The target was a phosphodiester glycosidase domain-containing protein from Actinomycetota, possibly a single domain of it: MNPVIAPRAEPAPPPHLRSLRVTLADGAETTVHVAAYELASTRVRVARLSRPEPLAAWCARTGVQEAVVGGFFVRPHGRPLGEVRTHGIARESTPFTAPWGRRRACLHVDRGVVAITPRDELCTTPRGDLLQAGPLLVREGAATVRAGEDPEGFSAGSGQFDSDITVGRYPRAALALTRDQLLAVACDGRARDEAGLTLDELAETLVGLGAERAMNLDGGGSTSLVCGGALRNVPRGEPDRTIPGGRPISTAIAFAPRA

The starting binder was an 85-residue minibinder: MSEGLKEFVDMLLESDDIEDIKFELLPDEDEEFYKEMKKYLEEKLKKDPENKFIKKLIKVLSKIYGNATPEQVAEDIIKVLKERK

Computed backbone of the complex, before any changes:
């Protein structure tokens, strides 16, 4: 049992990866890692992992070179929290408490069309892949989360989550659509020199990157971005404590070029 | 059975791109996915009863009713694809 964690050769970063140093309004700083994929030539899949495992390990085992953590999950068994579909088939998951399963944001991928939208804007049984998480962060180029707001009820649903995602700066992950690109985003946090982002700071960062739509993904110690075959963020579940390889996760979003 | 599953199986039968097929199998699919895949392939075999490739795939998929895990079945599907001439 000897998964070699990560001989991290530090090759030059892939050209589609940017790591941005962000200065926040109070002077705190954090690093935001952005992997950019051309919508016209990139395949996107939702993956439901057969068992919880760190994203980097899953990528090494499966040969996936490009992925970001997916949605939330229920401890300790790792059952996905929120709706998950692959190839149009509903996968076993724990639903969000009513009414949030109808409201919370989804990635939907069907016949090459990628959408980020509230669940109730999709038909009851959509085709293709679907991953529900949230909140929606950007719609029509504007942030949809402001400080103190909770439009998708994540504070009201806190009994289903291990941590309060609506308050404070944390490592965070997101998926965004610009005019012609998909952006997979992971923000470092929980270190003296890596403050993390609140949801509204994340939304404004994504607007600044050109996002027309964006949604929040699982965060905290689950935050993971694999780009060019390597984990690019530094996962932390507690202040100043790196989780080598990242925390086990239950869903992911994978990307591949279409030849 | 879903349209997405039918589209995937049709692509699997027609494509020589093993990496593309592996990407389409990326979600660790549960037993039900493979059972439905087998049913669709059985329908196709009725229309093309001499198709040895489809027969091999059905044989691999039948393992899902025994002791094979979905992961093992996925690996065996890839082996059948690599052996196709």
């Amino acid at each position: 049992m000897n998964p070699v964690i990560a001989p991290r050769a530090e090759p030059a970063p892939p050209p589609h990866l940017r790591s941005l140093r962000v200065t926040l309004a109070d002077g705190a700083e954090t690093t935001v890692h952005v992997a950019a994929y051309e919508l016209a030539s990139t395949r996107v899949r939702v993956a439901r992992l057969s068992r919880p495992e760190p994203l980097a390990a899953w990528c090494a085992r499966t040969g996936v070179q490009e992925a970001v953590v997916g949605g939330f999950f229920v401890r300790p068994h790792g059952r996905p929290l929120g709706e998950v579909r692959t190839h149009g088939i509903a996968r076993e998951s724990t639903p969000f408490t009513a009414p949030w399963g109808r409201r919370r944001a989804c990635l939907h991928v069907d016949r090459g069309v990628v959408a980020i939208t509230p669940r109730d804007e999709l038909c009851t049984t959509p085709r293709g892949d679907l991953l529900q998480a949230g909140p929606l962060l950007v719609r029509e180029g504007a942030a949809t989360v402001r400080a103190g707001e909770d439009p998708e009820g994540f504070s009201a649903g806190s009994g289903q989550f291990d941590s309060d995602i609506t308050v404070g700066r944390y490592p965070r992950a997101a998926l965004a659509l610009t005019r012609d690109q998909l952006l997979a985003v992971a923000c470092d946090g929980r270190a003296r020199d890596e403050a993390g982002l609140t949801l509204d700071e994340l939304a404004e960062t994504l607007v600044g990157l050109g996002a027309e739509r964006a949604m929040n993904l699982d965060g905290g110690g689950s935050t993971s971005l694999v780009c060019g075959g390597a984990l690019r963020n530094v996962p932390r579940g507690e202040p100043d404590r790196t989780i080598p390889g990242g925390r086990p996760i239950s869903t992911a979003i994978a990307f591949a070029p279409r030849a | 059975m879903s349209e997405g599953l039918k589209e995937f199986v049709d692509m699997l039968l027609e494509s020589d791109d093993i990496e593309d097929i592996k990407f389409e199998l990326l979600p660790d699919e549960d037993e039900e996915f493979y059972k439905e895949m087998k049913k669709y392939l059985e329908e196709k075999l009725k229309k093309d009863p001499e198709n040895k490739f489809i027969k091999k795939l059905i044989k691999v998929l039948s393992k899902i009713y025994g002791n094979a895990t979905p992961e093992q079945v996925a690996e065996d599907i890839i082996k059948v694809l690599k052996e196709r001439k």

The site was rich in arginine. Target strands supplied Arg43, Arg45, Arg48 and the Ala254 to Ala256 stretch, a helix supplied Trp58 and Arg61, and loops supplied Ser50, His87, Ile89, Arg91 and Arg127. The binder laid its second helix across the strands, with its first and third helices near the target's His87. All structures and effects on binding here are a model's predictions, plausible guesses that were never measured.

The first design, L26G, was predicted to be tolerated, with no appreciable change. Leu26, in the binder's second helix, had rested against the target's Trp58 and Val64, whereas glycine only grazed Arg45. That hydrophobic contact apparently contributed little. The starting binder remained the current lead.

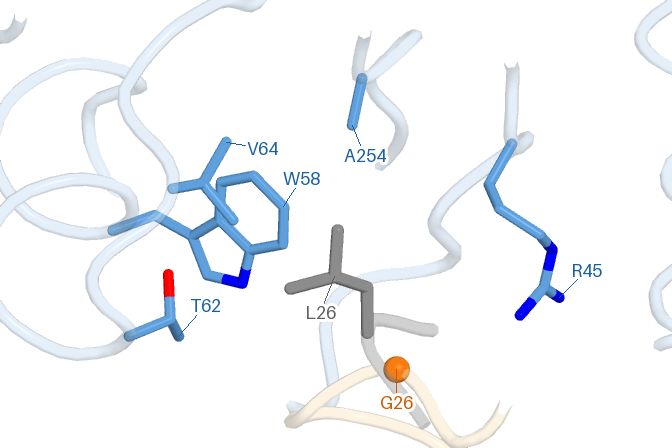
L26G, with the old side chain in gray, the new one in orange and target residues, including Arg45, Trp58 and Val64, in blue. In every panel, a dashed line is a polar contact in that particular model; the description keeps to bonds found in a majority of the models.

E29D was also predicted to be tolerated. In the loop after the binder's second helix, Glu29 had hydrogen-bonded to the target's Thr86 and formed a salt bridge with Arg91. The shorter aspartate lay against Ser50 instead, but kept a negative charge that presumably suited the surrounding arginines. It was not carried forward.

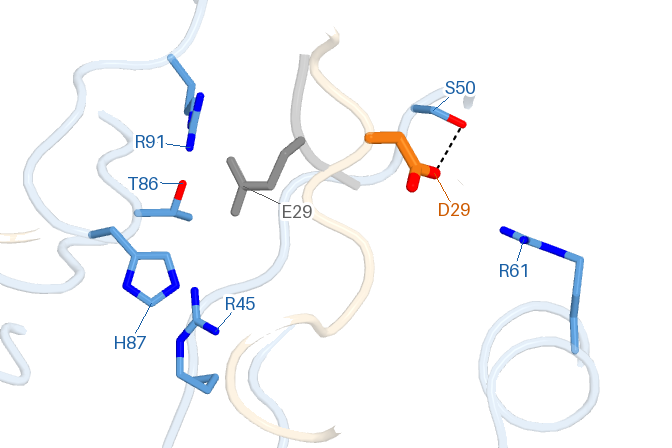
E29D near target Ser50, Thr86 and Arg91.

For G4D, the prediction was advantageous. Gly4, in the binder's first helix, had hardly reached the target's His87. Aspartate leaned on His87 and Arg127, formed a salt bridge with Arg127 and hydrogen-bonded to the backbone of Gly128. These gains seemed to outweigh repulsion from the target's nearby Asp110 and the loss of His87 contacts from binder Phe8 and Glu24. This design became the current lead.

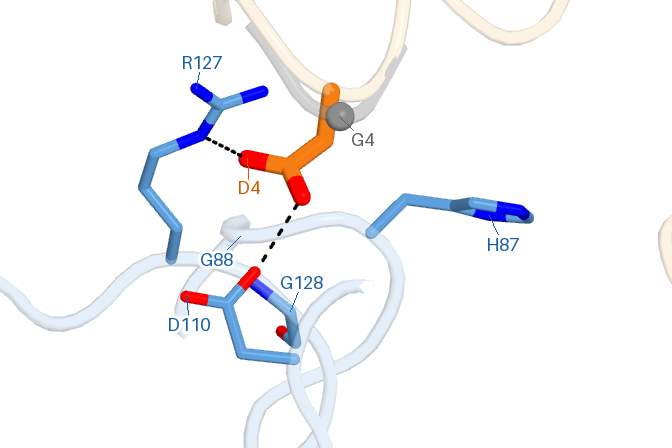
G4D with target His87, Asp110, Arg127 and Gly128.

Together, F23K and E29Q were predicted to be severely damaging. Phe23, in the binder's second helix, had covered a patch formed by the target's Arg43, Val44, Arg45, Ala254, Phe255 and Ala256. Lysine made only a hydrogen bond to the backbone of Pro257. Binder Glu29, which in the current lead paired with Arg45 and Arg91, became a neutral glutamine hydrogen-bonded to Thr86. Lost burial and lost charge pairing could each have contributed, and both replacements were dropped.

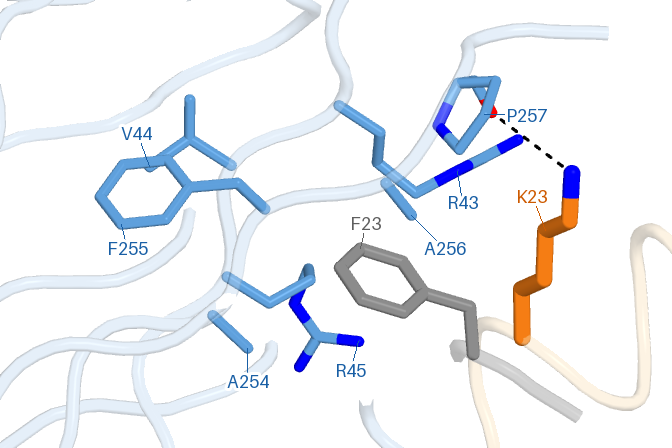
F23K beside target Arg43 to Arg45 and Ala254 to Pro257.

The pair D17Y and L26I was likewise predicted to be very damaging. Asp17, in a binder loop, had touched the target's Ala259, while tyrosine found no consistent partner. Ile26 only brushed the target's Trp58, against which leucine had sat. Because glycine had been tolerated at 26, that lost contact was an unlikely explanation. Removing an acid or introducing a beta-branched residue into the helix may have mattered, but the design could not separate them and was set aside.

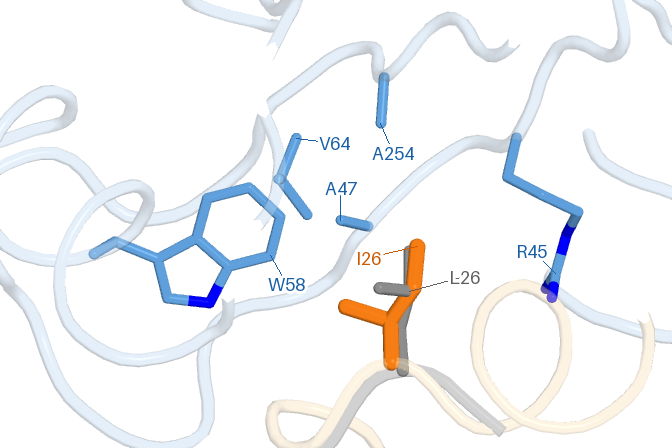
L26I near target Trp58 and Val64.

D30E alone was predicted to be severely damaging. The binder's loop residue Asp30 had formed a salt bridge with the target's Arg91, and with glutamate the model could not place the binder reliably. The charge was unchanged, so the extra length may have fitted this loop poorly, though no dependable contacts were available to show it. The current lead stood.

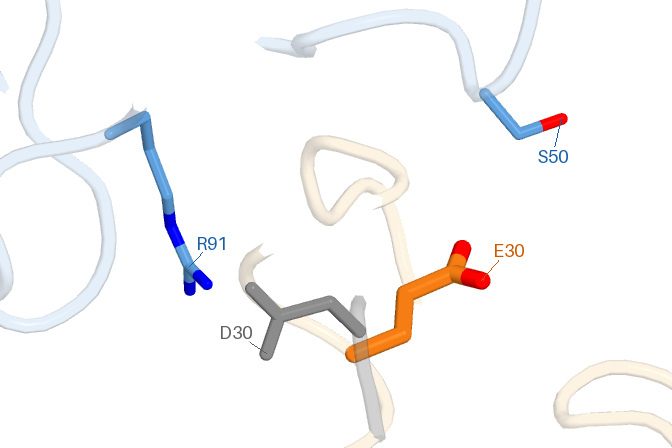
D30E, laid onto the earlier design's pose, with target Ser50 and Arg91.

Combining F8T with F23W was predicted to be damaging. Thr8, in the binder's first helix, settled against the target's His87, which phenylalanine had only skimmed. Trp23 covered the same patch as Phe23 and added a backbone hydrogen bond to the target's Arg45, although neighbouring binder Glu24 no longer lay against Arg43. The contacts did not readily explain the decline, and neither replacement was kept.

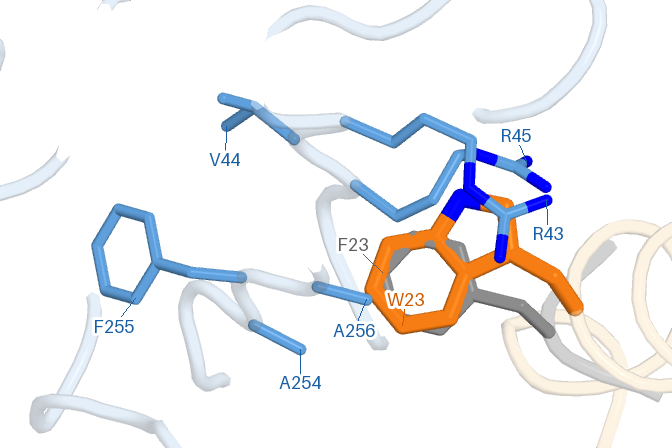
F23W against target Arg43 to Arg45 and Ala254 to Ala256.

P27T with D28N was predicted to be advantageous. At the end of the binder's second helix, Pro27 had been touching the target's Thr62, whereas threonine lay along Arg45 and hydrogen-bonded to it. Binder Asp28 had made only glancing contacts around the target's Arg48 to Ser50 and Thr86, while asparagine hydrogen-bonded to His87. Binder Glu29 also gained a hydrogen bond to Trp58. Better-placed polar groups may explain the gain, though neither replacement could be credited alone. Both entered the current lead.

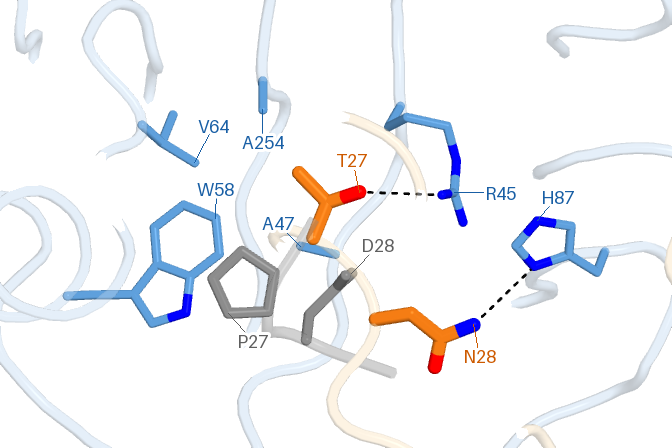
P27T and D28N, with the old binder laid onto the new pose, near target Arg45, Trp58 and His87.

The model predicted E7R with N28A to be strongly damaging. Glu7, in the binder's first helix, had formed a salt bridge with the target's Arg127, so arginine turned an attraction into a meeting of like charges. Ala28 could not keep asparagine's hydrogen bond to the target's His87, and binder Glu29 lost its hydrogen bonds to Ser50. Any of these losses could have been costly, and the pair was discarded.

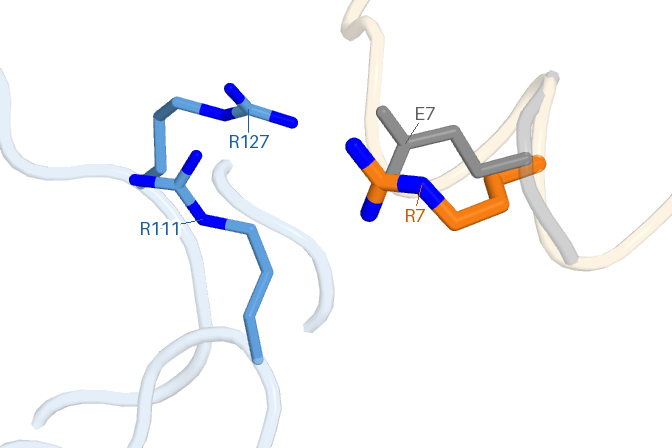
E7R near target Arg111 and Arg127.

D20I together with D30E was predicted to be advantageous. In the binder's second helix, Ile20 gave up aspartate's salt bridge with the target's Arg43 but stayed against that residue, whose long aliphatic stem can suit a hydrophobic neighbour. Glu30 remained in contact with the target's Arg91 and moved its salt bridge to Arg48. This design became the current lead. D30E had been damaging on its own in an earlier binder, so either Ile20 or the changes at 27 and 28 may have altered the balance. A replacement's predicted effect need not transfer between backgrounds.

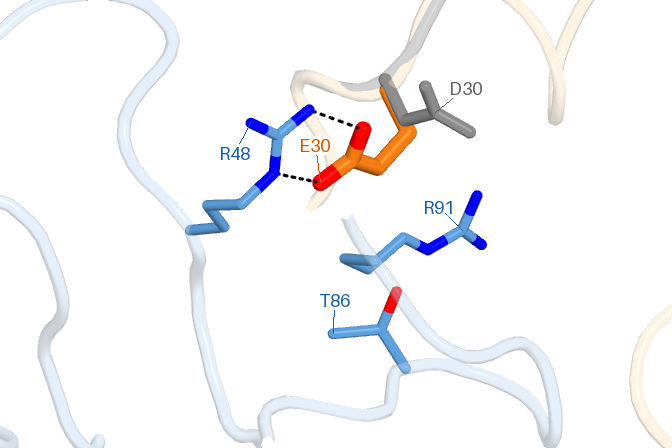
D30E with target Arg48, Thr86 and Arg91.

E3R was predicted to be tolerated, leaving matters essentially unchanged. Glu3, in the binder's first helix, had scarcely met the target's Arg127, and arginine lay against it despite their like charges. Unlike position 7, this position had no salt bridge to lose, which may be why reversal cost little. It was not adopted.

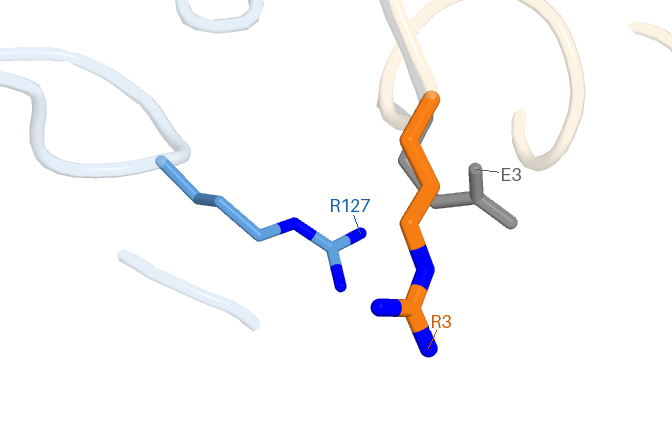
E3R beside target Arg127.

A double charge reversal, E24K with E29R, was predicted to be severely damaging. Glu24, in the binder's second helix, had lain along the target's Arg45 and formed a salt bridge with it. Binder Glu29 had paired with Arg61 and hydrogen-bonded to both the side chain and backbone of Ser50. The variant had no trustworthy placement, plausibly because two positive side chains now faced an arginine-rich surface. The current lead was retained.

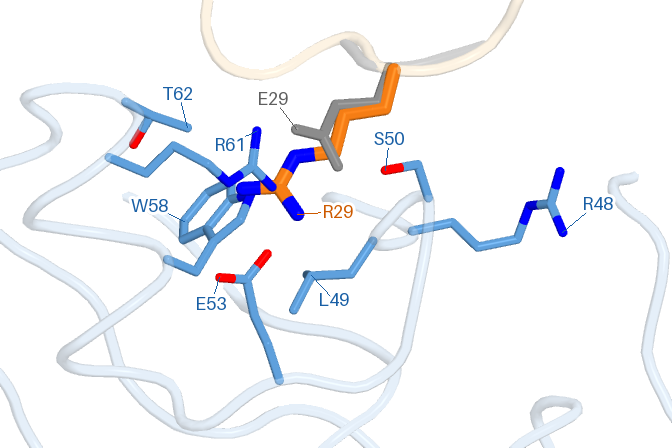
E29R, laid onto the earlier design's pose, near target Ser50, Trp58 and Arg61.

E24D with E29Y was also predicted to be highly damaging. Binder Asp24 kept the salt bridge to the target's Arg45 and added one to Arg43. Tyr29 rested against the target's Trp58 and Thr62, giving up glutamate's bonds to Ser50 and Arg61. The contacts pointed more toward position 29, although the shorter acid at 24 could not be cleared. Neither was kept.

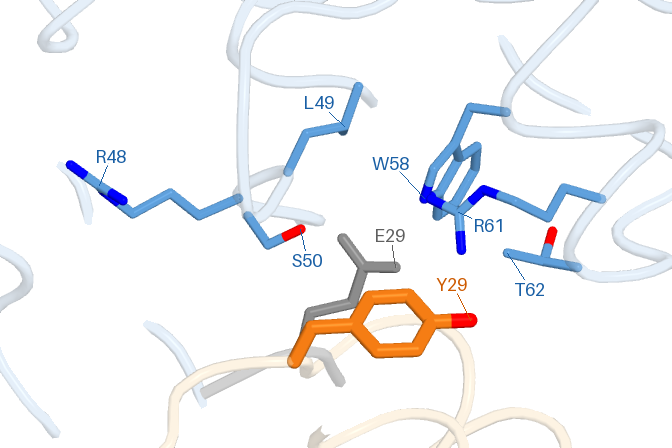
E29Y among target Ser50, Trp58, Arg61 and Thr62.

For S2A with F23M, the predicted effect was severely damaging. Ser2, near the binder's N terminus, had hydrogen-bonded to the backbone of the target's His87 and touched Ile89. Alanine, lacking the hydroxyl, only grazed His87. Met23 occupied much of phenylalanine's patch, gaining the target's Val44 but losing Arg43. The missing hydrogen bond, the missing flat ring or both may have been responsible, and the design was dropped.

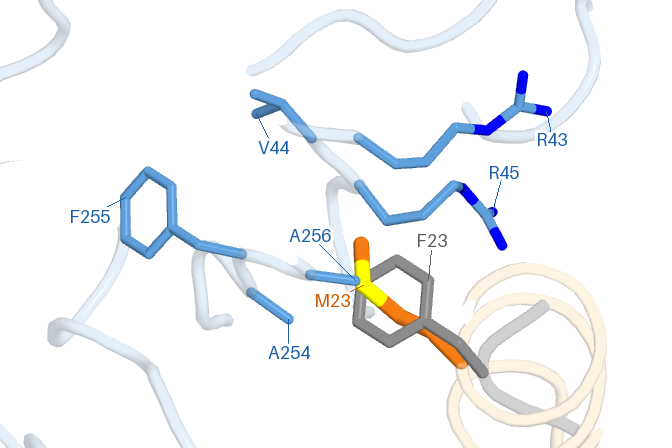
F23M against target Arg43 to Arg45 and Ala254 to Ala256.

Pairing E29Y with F33Q was predicted to be very damaging. Tyr29 left the target's Ser50 and Arg61 to contact and hydrogen-bond with His87. In the binder's third helix, Phe33 had sat against that histidine, whereas glutamine lay against Ile89. The whole binder shifted, its Ser2 losing hold of His87 and Ile89 and its Glu24 no longer lying along Arg45. The new contacts apparently did not compensate, and the current lead stayed.

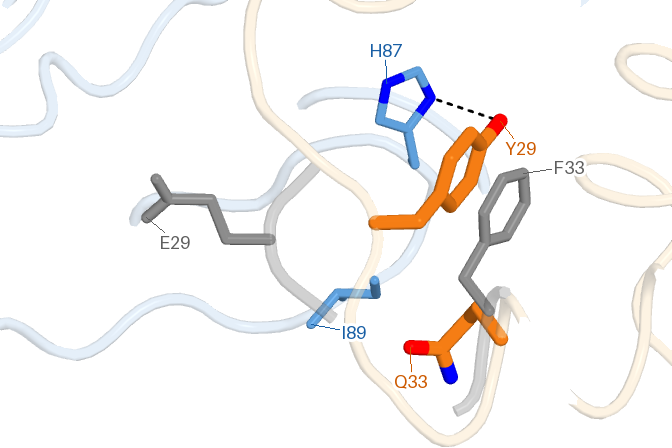
E29Y and F33Q, with the old binder laid onto the new pose, near target His87 and Ile89.

F23S with E29D was predicted to be severely damaging, and the binder could not be positioned with confidence. Serine was presumably too small to cover the target patch beneath Phe23, and aspartate may have fallen short of the target's Ser50 and Arg61. E29D had been tolerated earlier, which cast suspicion on F23S, but Glu29 had changed partners since then. Neither replacement was retained.

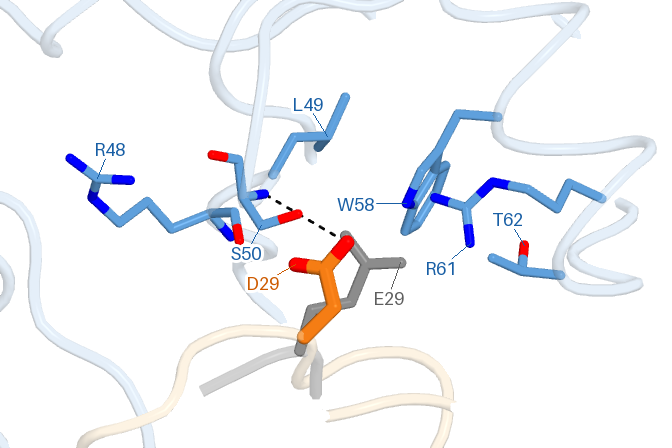
E29D near target Ser50, Trp58 and Arg61.

F23L by itself was predicted to be strongly damaging. Leucine touched the same target residues as phenylalanine, namely Arg43, Arg45 and Ala254 to Ala256, while binder Glu30 lost its salt bridge to Arg48. The local contacts did not explain so large an effect. One inference is that a flat ring fitted against the arginines better than a branched aliphatic group. Phe23 was kept.

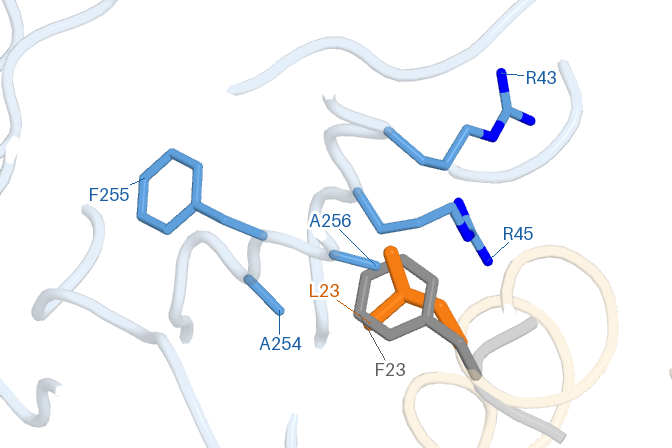
F23L with target Arg43, Arg45 and Ala254 to Ala256.

The best design overall carried G4D, D20I, P27T, D28N and D30E. It had a confidently modelled interface and was predicted to be far better than the starting binder: MSEDLKEFVDMLLESDDIEIIKFELLTNEEEEFYKEMKKYLEEKLKKDPENKFIKKLIKVLSKIYGNATPEQVAEDIIKVLKERK

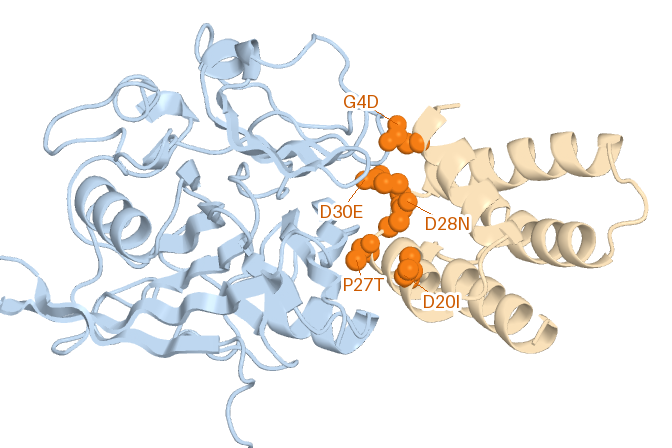
The whole final complex, with the target in pale blue, the binder in pale orange and side chains that differ from the start as orange spheres.

The predictions favored a phenylalanine at binder position 23, over the target's Arg43, Arg45 and Ala254 to Ala256. Every design that replaced it fared worse, though only leucine was tried alone. Around that ring, they favored acids that met arginines: Asp4 and Glu7 at Arg127, Glu24 at Arg45, Glu29 at Arg61 and, in the later background only, Glu30 at Arg48. The favored binder also had small polar residues at 2, 27 and 28, isoleucine at 20 against Arg43, and phenylalanine at 33 against His87, though these were varied only in pairs. Positions 3 and 26 appeared more forgiving, accepting arginine and glycine respectively. The predictions argued against losing the phenylalanine at 23, removing the charge at 29, or putting positive side chains where the binder's acids already paired with the target's arginines.